The target was a DUF1398 domain-containing protein from Alphaproteobacteria: MTEEQKAVALACLRGAEDDSIAFPDGVGRLLAAGFERYAIDYARATAFYYLPSGESVELSANRIDAVIGERLDVIALRAAITEAQANGPDYSYARFSMKAMTAGCAGYLVSFSGRRALYWGRTGETHVEHFPD

The starting binder was a 121-residue nanobody: QVQLQESGGGLVQAGGSLRLSCAASRSVFRGARFNWYRQPPGMQRELVATIRSDGDTDYADSVKGRFTISRDRARNTVYLQMNSLKPEDTGVYYCNAERYFGMSFGAVDYWGQGTQVTVSS

Modelled complex:
Amino acid sequence: MTEEQKAVALACLRGAEDDSIAFPDGVGRLLAAGFERYAIDYARATAFYYLPSGESVELSANRIDAVIGERLDVIALRAAITEAQANGPDYSYARFSMKAMTAGCAGYLVSFSGRRALYWGRTGETHVEHFPD
Amino acid sequence: QVQLQESGGGLVQAGGSLRLSCAASRSVFRGARFNWYRQPPGMQRELVATIRSDGDTDYADSVKGRFTISRDRARNTVYLQMNSLKPEDTGVYYCNAERYFGMSFGAVDYWGQGTQVTVSS
């Protein structure tokens, strides 16, 4: 993995965390740099970015101060995912993450090749959000 | 409630320059893509320039090399610097913000009210 690729992953992570980079722009930059997927683990405060070759980089993510709910509440998770589209002026990645964790989300994976986001919980329950098309 | 406000339009001679401003609210500015559109007299609105949230820019062929889109994060403002203006550049210029929240490809669109640009020969 090149230093340029690692720099793109770090920039996209920080831009997502401080709400300065829109999700489609982050996906586009990661794809252009050759990444196929990334994942966030809330308990470890860690992000993982993967190439199709199997190479990866591990980055420290911001720690979210919230308890991860015992089971996955899909209704609450969906509400957190779509809240920004209801014009929530206080929306931020940190608030989304707190709501997702309270709803039982322990982490997620965004697959560009699979065109989906997979949210997973402490029980192994999952929820999939597909990319549009 | 007004989320975007354009300014800086006016009358200018061909070959002149203008700088348009689009002041955005804090809630709209962060994480948005910004577009400038224009509507020439009697014509449909057309895309002129785009600045992505990551800073990448794109331009319509008709303005490439003459117009520059930029932003000032400290002032929550997007600019369109228009140089070498032509009578064909005459129209109402609109600022548009595409605001994305979370891990979503669906945007919330915000539009300004427009600012008139008139280029005399």

Numbering runs sequentially along each chain and follows no antibody scheme. Nothing here was measured; all structures and effects on binding are predictions.

The site had an acidic side, around target D19 and D25, and a hydrophobic surface that included target F23, P24, F96, Y108, F131 and P132. Nearby, target A84 and Q85 led from a helix into a loop carrying N87 and Y91. The binder's CDR1 and CDR2 faced the acidic side, while CDR3 reached across the hydrophobic surface.

## Trial 1: Y100I/Y110R

In the starting CDR3, Y100 rested on target A22 and P24, and Y110 hydrogen-bonded to target N87. Against the starting design, Y100I/Y110R was predicted to bind far more weakly. The variant could not be placed reliably on the target. Lost ring packing or the lost hydrogen bond might have been responsible.

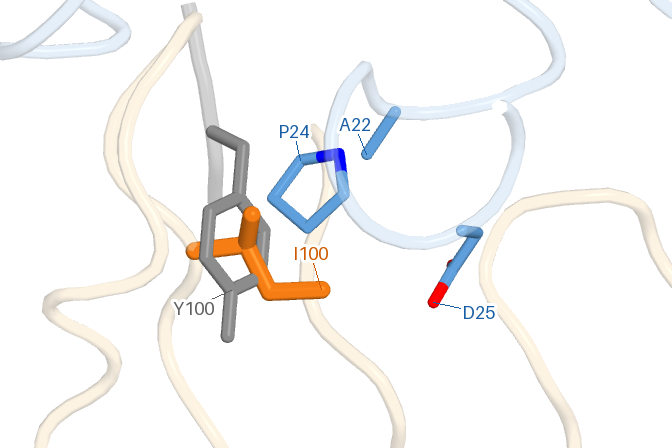
Y100I beside target A22, P24 and D25, with the old side chain gray, the new one orange and target residues blue. Only one of the repeated predictions is pictured each time, with dashes for its possible hydrogen bonds; the text goes by what most predictions agree on, which may be fewer bonds.

## Trial 2: G31R

G31 in CDR1 shared a backbone-to-backbone hydrogen bond with target D19. As far as predicted binding went, G31R was detrimental. The arginine formed a salt bridge with target D19 and lay against A22 and Y91, but the backbone bond was gone. In this setting, the new contacts apparently did not repay the cost of accommodating it.

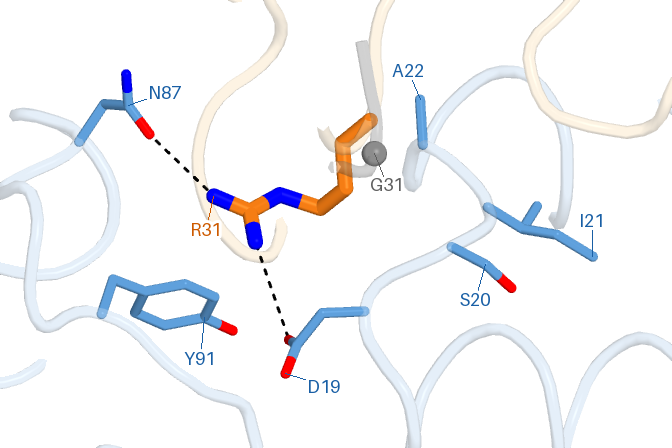
G31R near target D19, A22 and Y91.

## Trial 3: S104L

S104 in CDR3 only grazed target F23, P24 and Q85. With S104L present, modelled binding appeared greatly diminished, and no convincing complex emerged. Despite the hydrophobic surroundings, the loop may have lacked room for leucine.

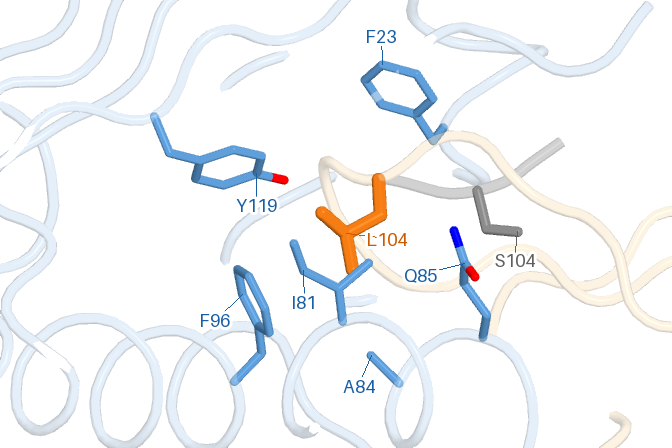
S104L among target F23, A84, Q85 and F96.

## Trial 4: G102S/F105Y

In CDR3, G102 brushed target F23 and Y91, while F105 nestled among target F23, P24, V27, F131 and P132. According to the structural model, G102S/F105Y sharply decreased binding. The binder's position became uncertain. A hydroxyl may have been unwelcome in that nonpolar patch, or the loop may have needed glycine's flexibility.

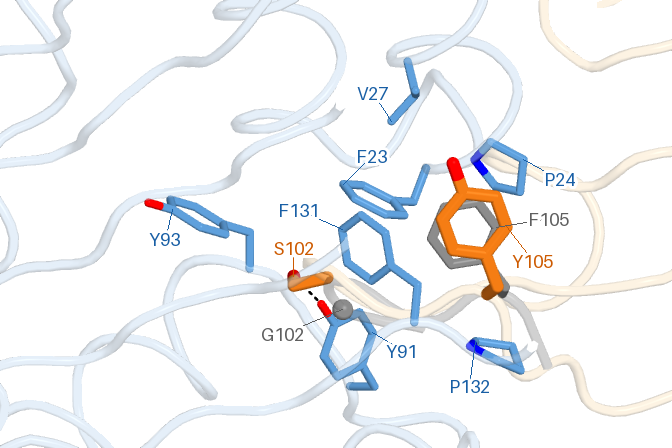
G102S/F105Y with target F23, P24, Y91 and F131.

## Trial 5: R30S/G102R

R30 in CDR1 hydrogen-bonded to the target's D18 backbone and leaned on D19; binder G102 made only light contact. R30S/G102R lowered predicted affinity severely. No dependable structure was available to distinguish lost CDR1 contacts from crowding in CDR3.

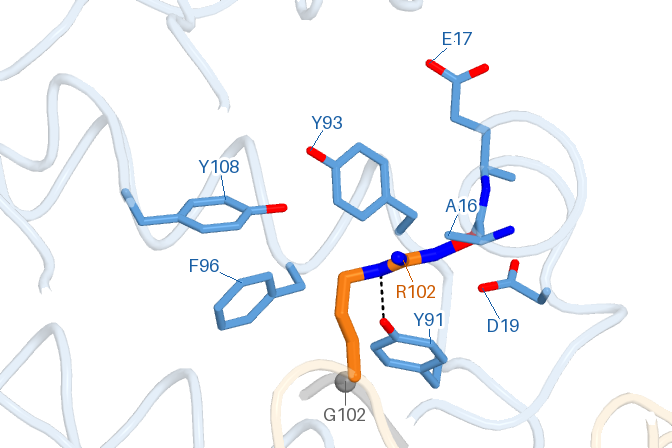
G102R near target D19, Y91, Y93 and F96.

## Trial 6: G31N/R33Y/D54E/G106N

Binder G31 bonded to the target's D19 backbone, and binder R33 formed a salt bridge with target D25. D54 in CDR2 lay against target R29, close to D25, while G106 in CDR3 had no lasting contact. Compared with the running best, still the starting design, G31N/R33Y/D54E/G106N was predicted to be much weaker.

N31 touched target D19 without the backbone bond, Y33 hydrogen-bonded to target D25, and N106 stayed uninvolved. E54 gained a backbone hydrogen bond to target D25 but kept its negative charge nearby. Removing arginine from beside two acids probably contributed to the loss.

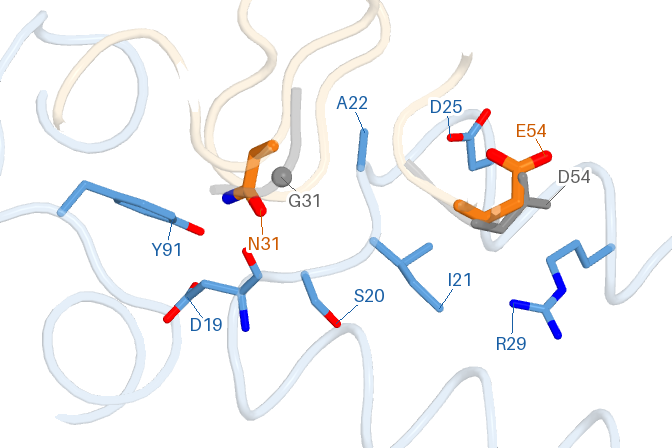
D54E and G31N with target D19, D25 and R29.

## Trial 7: F101G/M103F

In CDR3, F101 lay on target Y91, and M103 reached among target F23, F96, Y108 and Y119. For predicted binding, F101G/M103F was beneficial, and it became the running best.

F103 kept the contacts with target F23, F96 and Y108, G101 only skimmed the surface, and binder R99 now met target N87, adding a backbone hydrogen bond. Phenylalanine may have suited the aromatic pocket while glycine let the loop settle, though their contributions could not be separated.

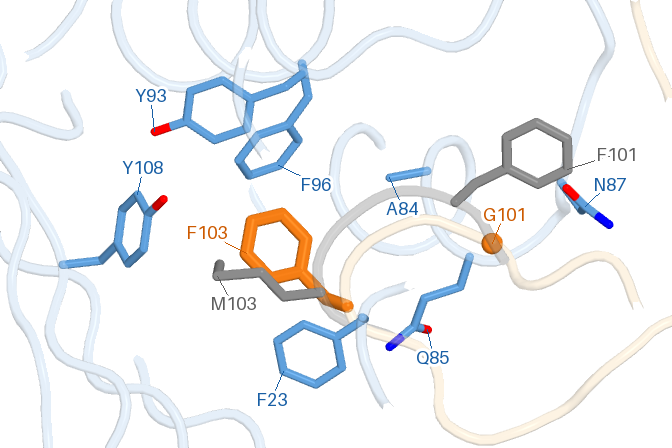
F101G/M103F with target F23, N87, F96 and Y108.

## Trial 8: G31L/S53L

Binder G31 now sat loosely beside target D19 through A22. S53 in CDR2 fitted against target I21 and A22, hydrogen-bonding to the A22 backbone and to D25. In the presence of G31L/S53L, computed binding appeared much reduced, with no well-defined placement. Leucine could not supply serine's hydroxyl and may have been too bulky there.

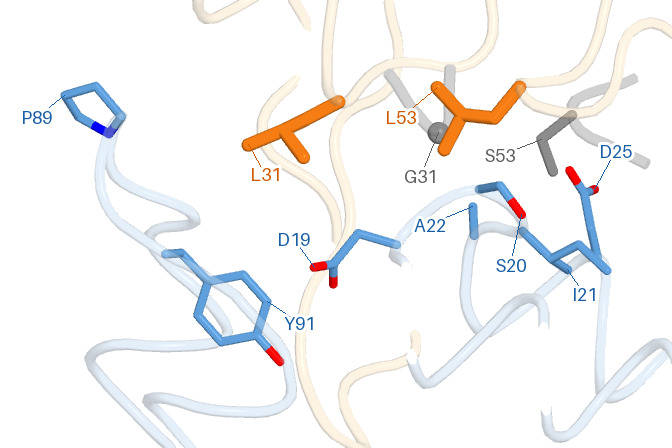
G31L/S53L beside target D19, I21, A22 and D25.

## Trial 9: S53A/F103I/S104Y/F105Y

Binder S53 bonded to target A22 and D25, binder F103 and F105 both met target F23 and its hydrophobic neighbours, and binder S104 rested on target Q85. In the model, S53A/F103I/S104Y/F105Y greatly decreased binding. The new contacts could not be trusted, but the polar and aromatic anchors had probably been disturbed together.

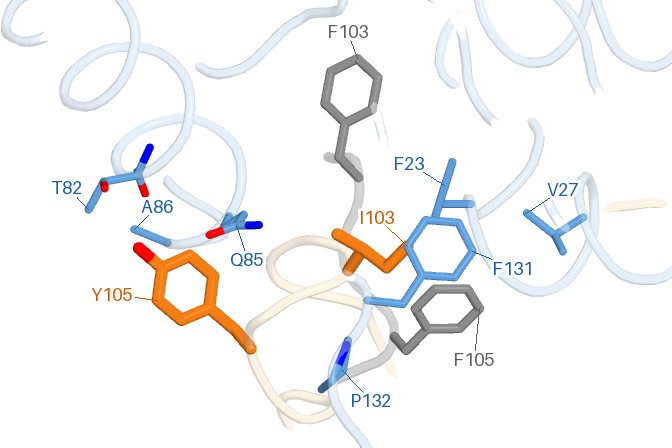
F103I and F105Y, superimposed on the earlier design's pose, with target F23, Q85 and F131.

## Trial 10: G31R/R52T/D58N/F103P

In CDR2, R52 held target D25 by a salt bridge and a hydrogen bond to its backbone, whereas D58 had no persistent contact. Binder G31 hovered near target D19, and binder F103 occupied the aromatic pocket. The effect of G31R/R52T/D58N/F103P was a steep fall in predicted affinity. No clear binding mode remained. Losing the charge at 52, or replacing an aromatic ring with backbone-constraining proline, could each have contributed.

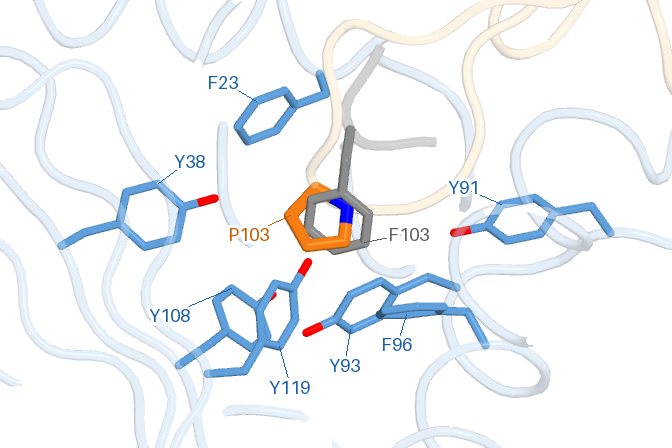
F103P among target F23, Y93, F96 and Y108.

## Trial 11: G31R

G31R was tried alone again, now on the F101G/M103F background, where the glycine lightly touched target D19 through A22. Against the running best, it was predicted to bind more strongly and was carried forward.

R31 again formed a salt bridge with target D19 and contacted A22 and Y91, but this time also made the backbone bond to D19. The backbones of binder G101 and F103 gained hydrogen bonds to target N87 and Q85, respectively. The reversal from trial 2 depended on the CDR3 changes, perhaps because F101 had competed with the arginine for space at target Y91.

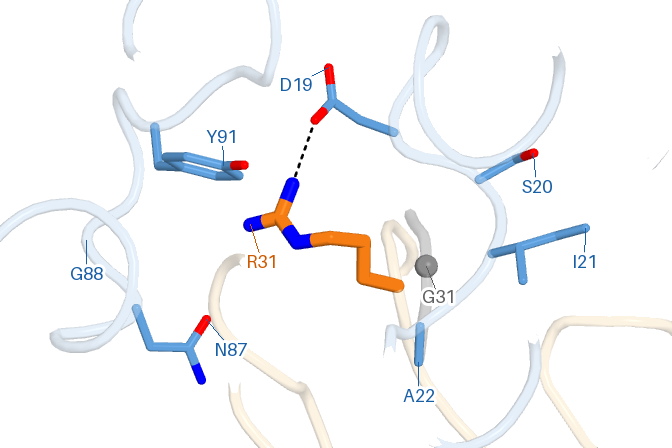
G31R with target D19, A22, N87 and Y91.

## Trial 12: R52S

Binder R52 still engaged both the carboxylate and the backbone of target D25. As far as modelled binding went, R52S was detrimental. Serine scarcely reached that aspartate, and a salt bridge between binder D54 and target R29 also disappeared. A long, positive side chain probably suited this acidic spot better.

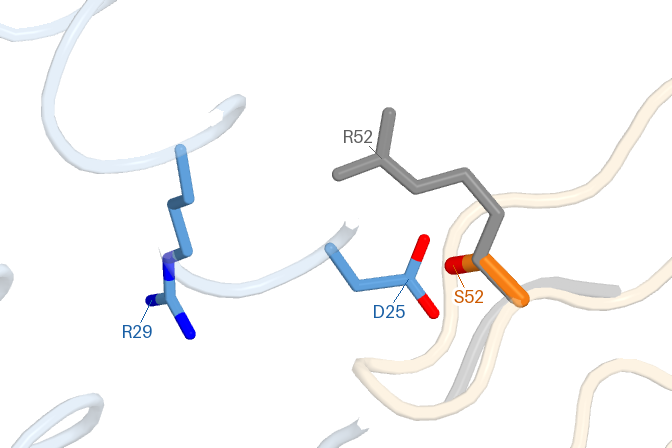
R52S beside target D25 and R29.

## Trial 13: R31P/G101S/G102D/S104T

Binder R31 gripped target D19. In CDR3, the G101 and G102 backbones bonded to target N87 and A84, and binder S104 touched target Q85. With R31P/G101S/G102D/S104T, predicted binding appeared drastically diminished, and the arrangement of the complex was unresolved. Proline lacks both arginine's charge and a backbone NH, and replacing the glycines may also have distorted CDR3.

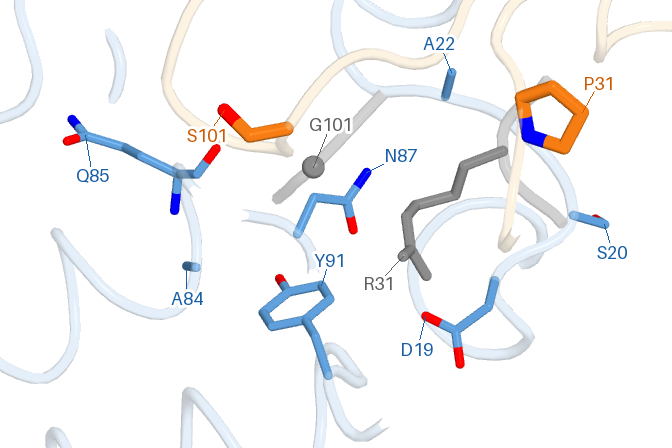
R31P and G101S with target D19, Q85, N87 and Y91.

## Trial 14: Y100K/F105N

Binder Y100 covered target A22 and P24, and binder F105 covered target F23, P24, F131 and P132. According to the model, Y100K/F105N greatly decreased binding.

K100 made only a backbone hydrogen bond to target N87, and N105 found no stable partner. Binder R31 traded its backbone bond with target D19 for bonds to target N87, G88 and Y91, while binder S53 and D54 lost interactions with target A22 and R29. The added hydrogen bonds apparently could not replace the aromatic packing.

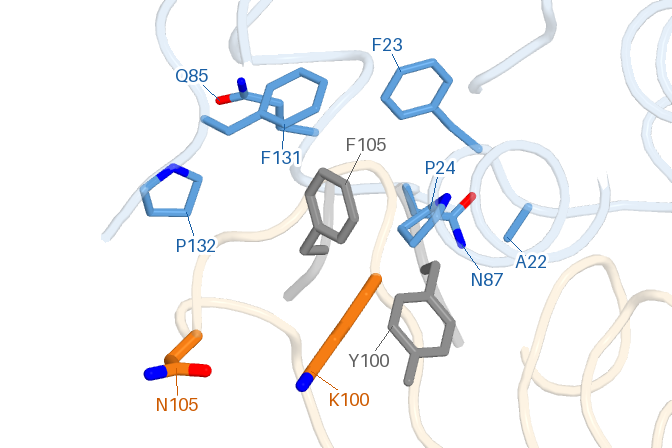
Y100K/F105N with target A22, P24, N87 and F131.

## Trial 15: F29Y/A32S/R52K/R99K

F29 and A32 in CDR1 made no sustained contact. Binder R52 paired with target D25, and binder R99 hydrogen-bonded to target N87. F29Y/A32S/R52K/R99K raised predicted affinity and became the running best.

Y29 and S32 stayed off the interface. K52 touched target D25 without a salt bridge, K99 kept only its packing and its own backbone's bond to target N87, and binder D54 lost its salt bridge to target R29. These contacts did not explain the gain.

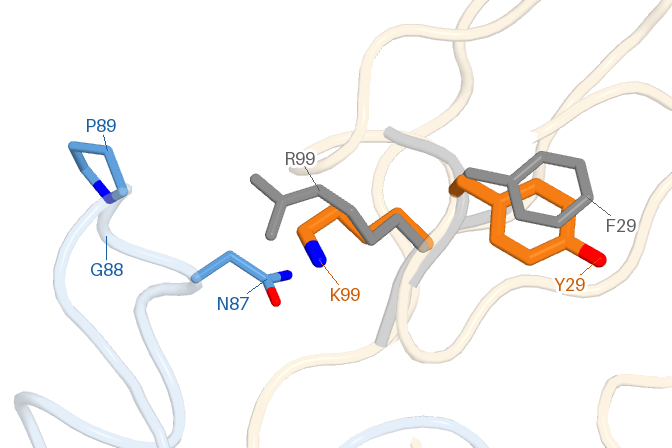
R99K and F29Y with target N87, G88 and P89.

## Trial 16: S53H/Y100N

Binder S53 hydrogen-bonded to target A22 and D25, and binder Y100 lay over target A22 and P24. Relative to the running best, S53H/Y100N was predicted to be far weaker. The binder found no reliable orientation. Histidine may have overfilled the serine's niche, while asparagine offered little nonpolar surface.

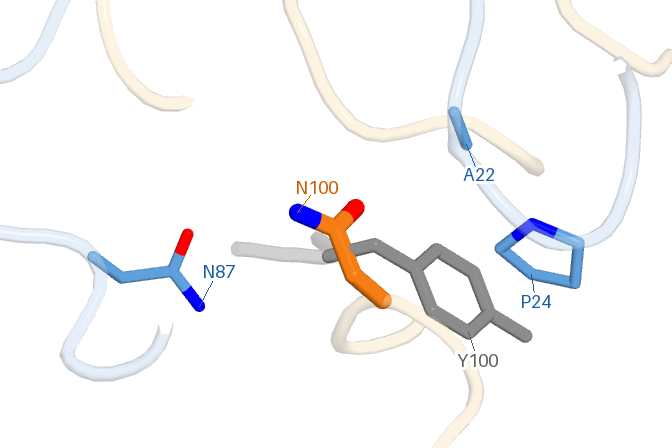
Y100N, overlaid on the earlier design's pose, with target A22, P24 and N87.

## Trial 17: K52Y/S53D/G102S/S104T

Binder K52 and S53 both met target D25, while binder G102 and S104 met target A84 and Q85. For computed binding, K52Y/S53D/G102S/S104T was highly detrimental. The geometry was uncertain, but removing a positive charge and adding a negative one beside target D25 plausibly caused repulsion.

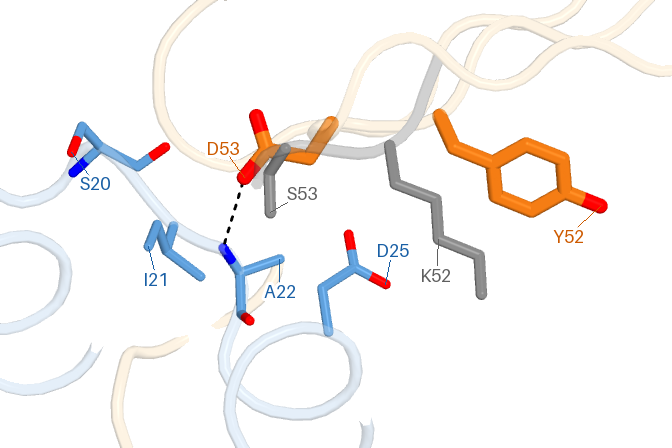
K52Y and S53D beside target I21, A22 and D25.

## Trial 18: K52Y/F103A/F105L/V108L

Binder K52 touched target D25, binder F103 and F105 covered the hydrophobic surface, and binder V108 grazed target N87. In the presence of K52Y/F103A/F105L/V108L, modelled binding appeared greatly diminished. No credible complex resulted, possibly because the smaller side chains at 103 and 105 left that surface poorly covered.

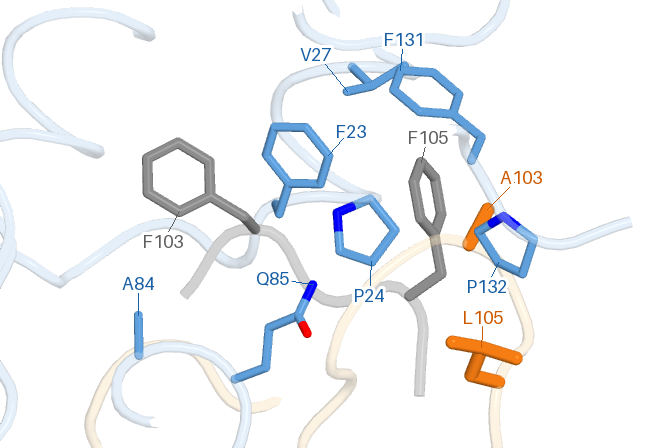
F103A and F105L, placed on the earlier design's pose, with target F23, P24, Q85 and F131.

## The final design and what the target favored

The best design came from trial 15 and carried F29Y/G31R/A32S/R52K/R99K/F101G/M103F. It had a confidently modelled interface and was predicted to bind far better than the start.

Its sequence was: QVQLQESGGGLVQAGGSLRLSCAASRSVYRRSRFNWYRQPPGMQRELVATIKSDGDTDYADSVKGRFTISRDRARNTVYLQMNSLKPEDTGVYYCNAEKYGGFSFGAVDYWGQGTQVTVSS

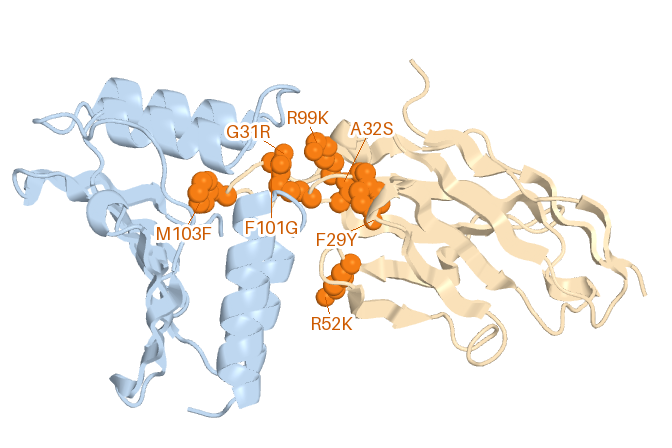
The final complex, with the target pale blue, the binder pale orange and side chains that differ from the start as orange spheres.

On the hydrophobic side, the predictions favored aromatic binder residues: Y100 over target A22 and P24, F103 among target F23, Y93, F96 and Y108, and F105 against target F23, P24, F131 and P132. Between them, they favored small residues, G101, G102 and S104, which probably let CDR3 approach target A84, Q85 and N87 closely enough for backbone hydrogen bonds.

On the acidic side, they favored binder R33 and a long basic residue at 52 near target D25, with binder S53 supplying a compact hydrogen-bonding side chain. Binder R31 paired with target D19, but helped only once F101G/M103F was in place.

The predictions argued against bulk at binder positions 53, 102 and 104, loss of positive charge around target D25, and smaller or more polar replacements for the aromatic anchors. Most of those substitutions came in groups, so the overall pattern was firmer than the case against any one of them.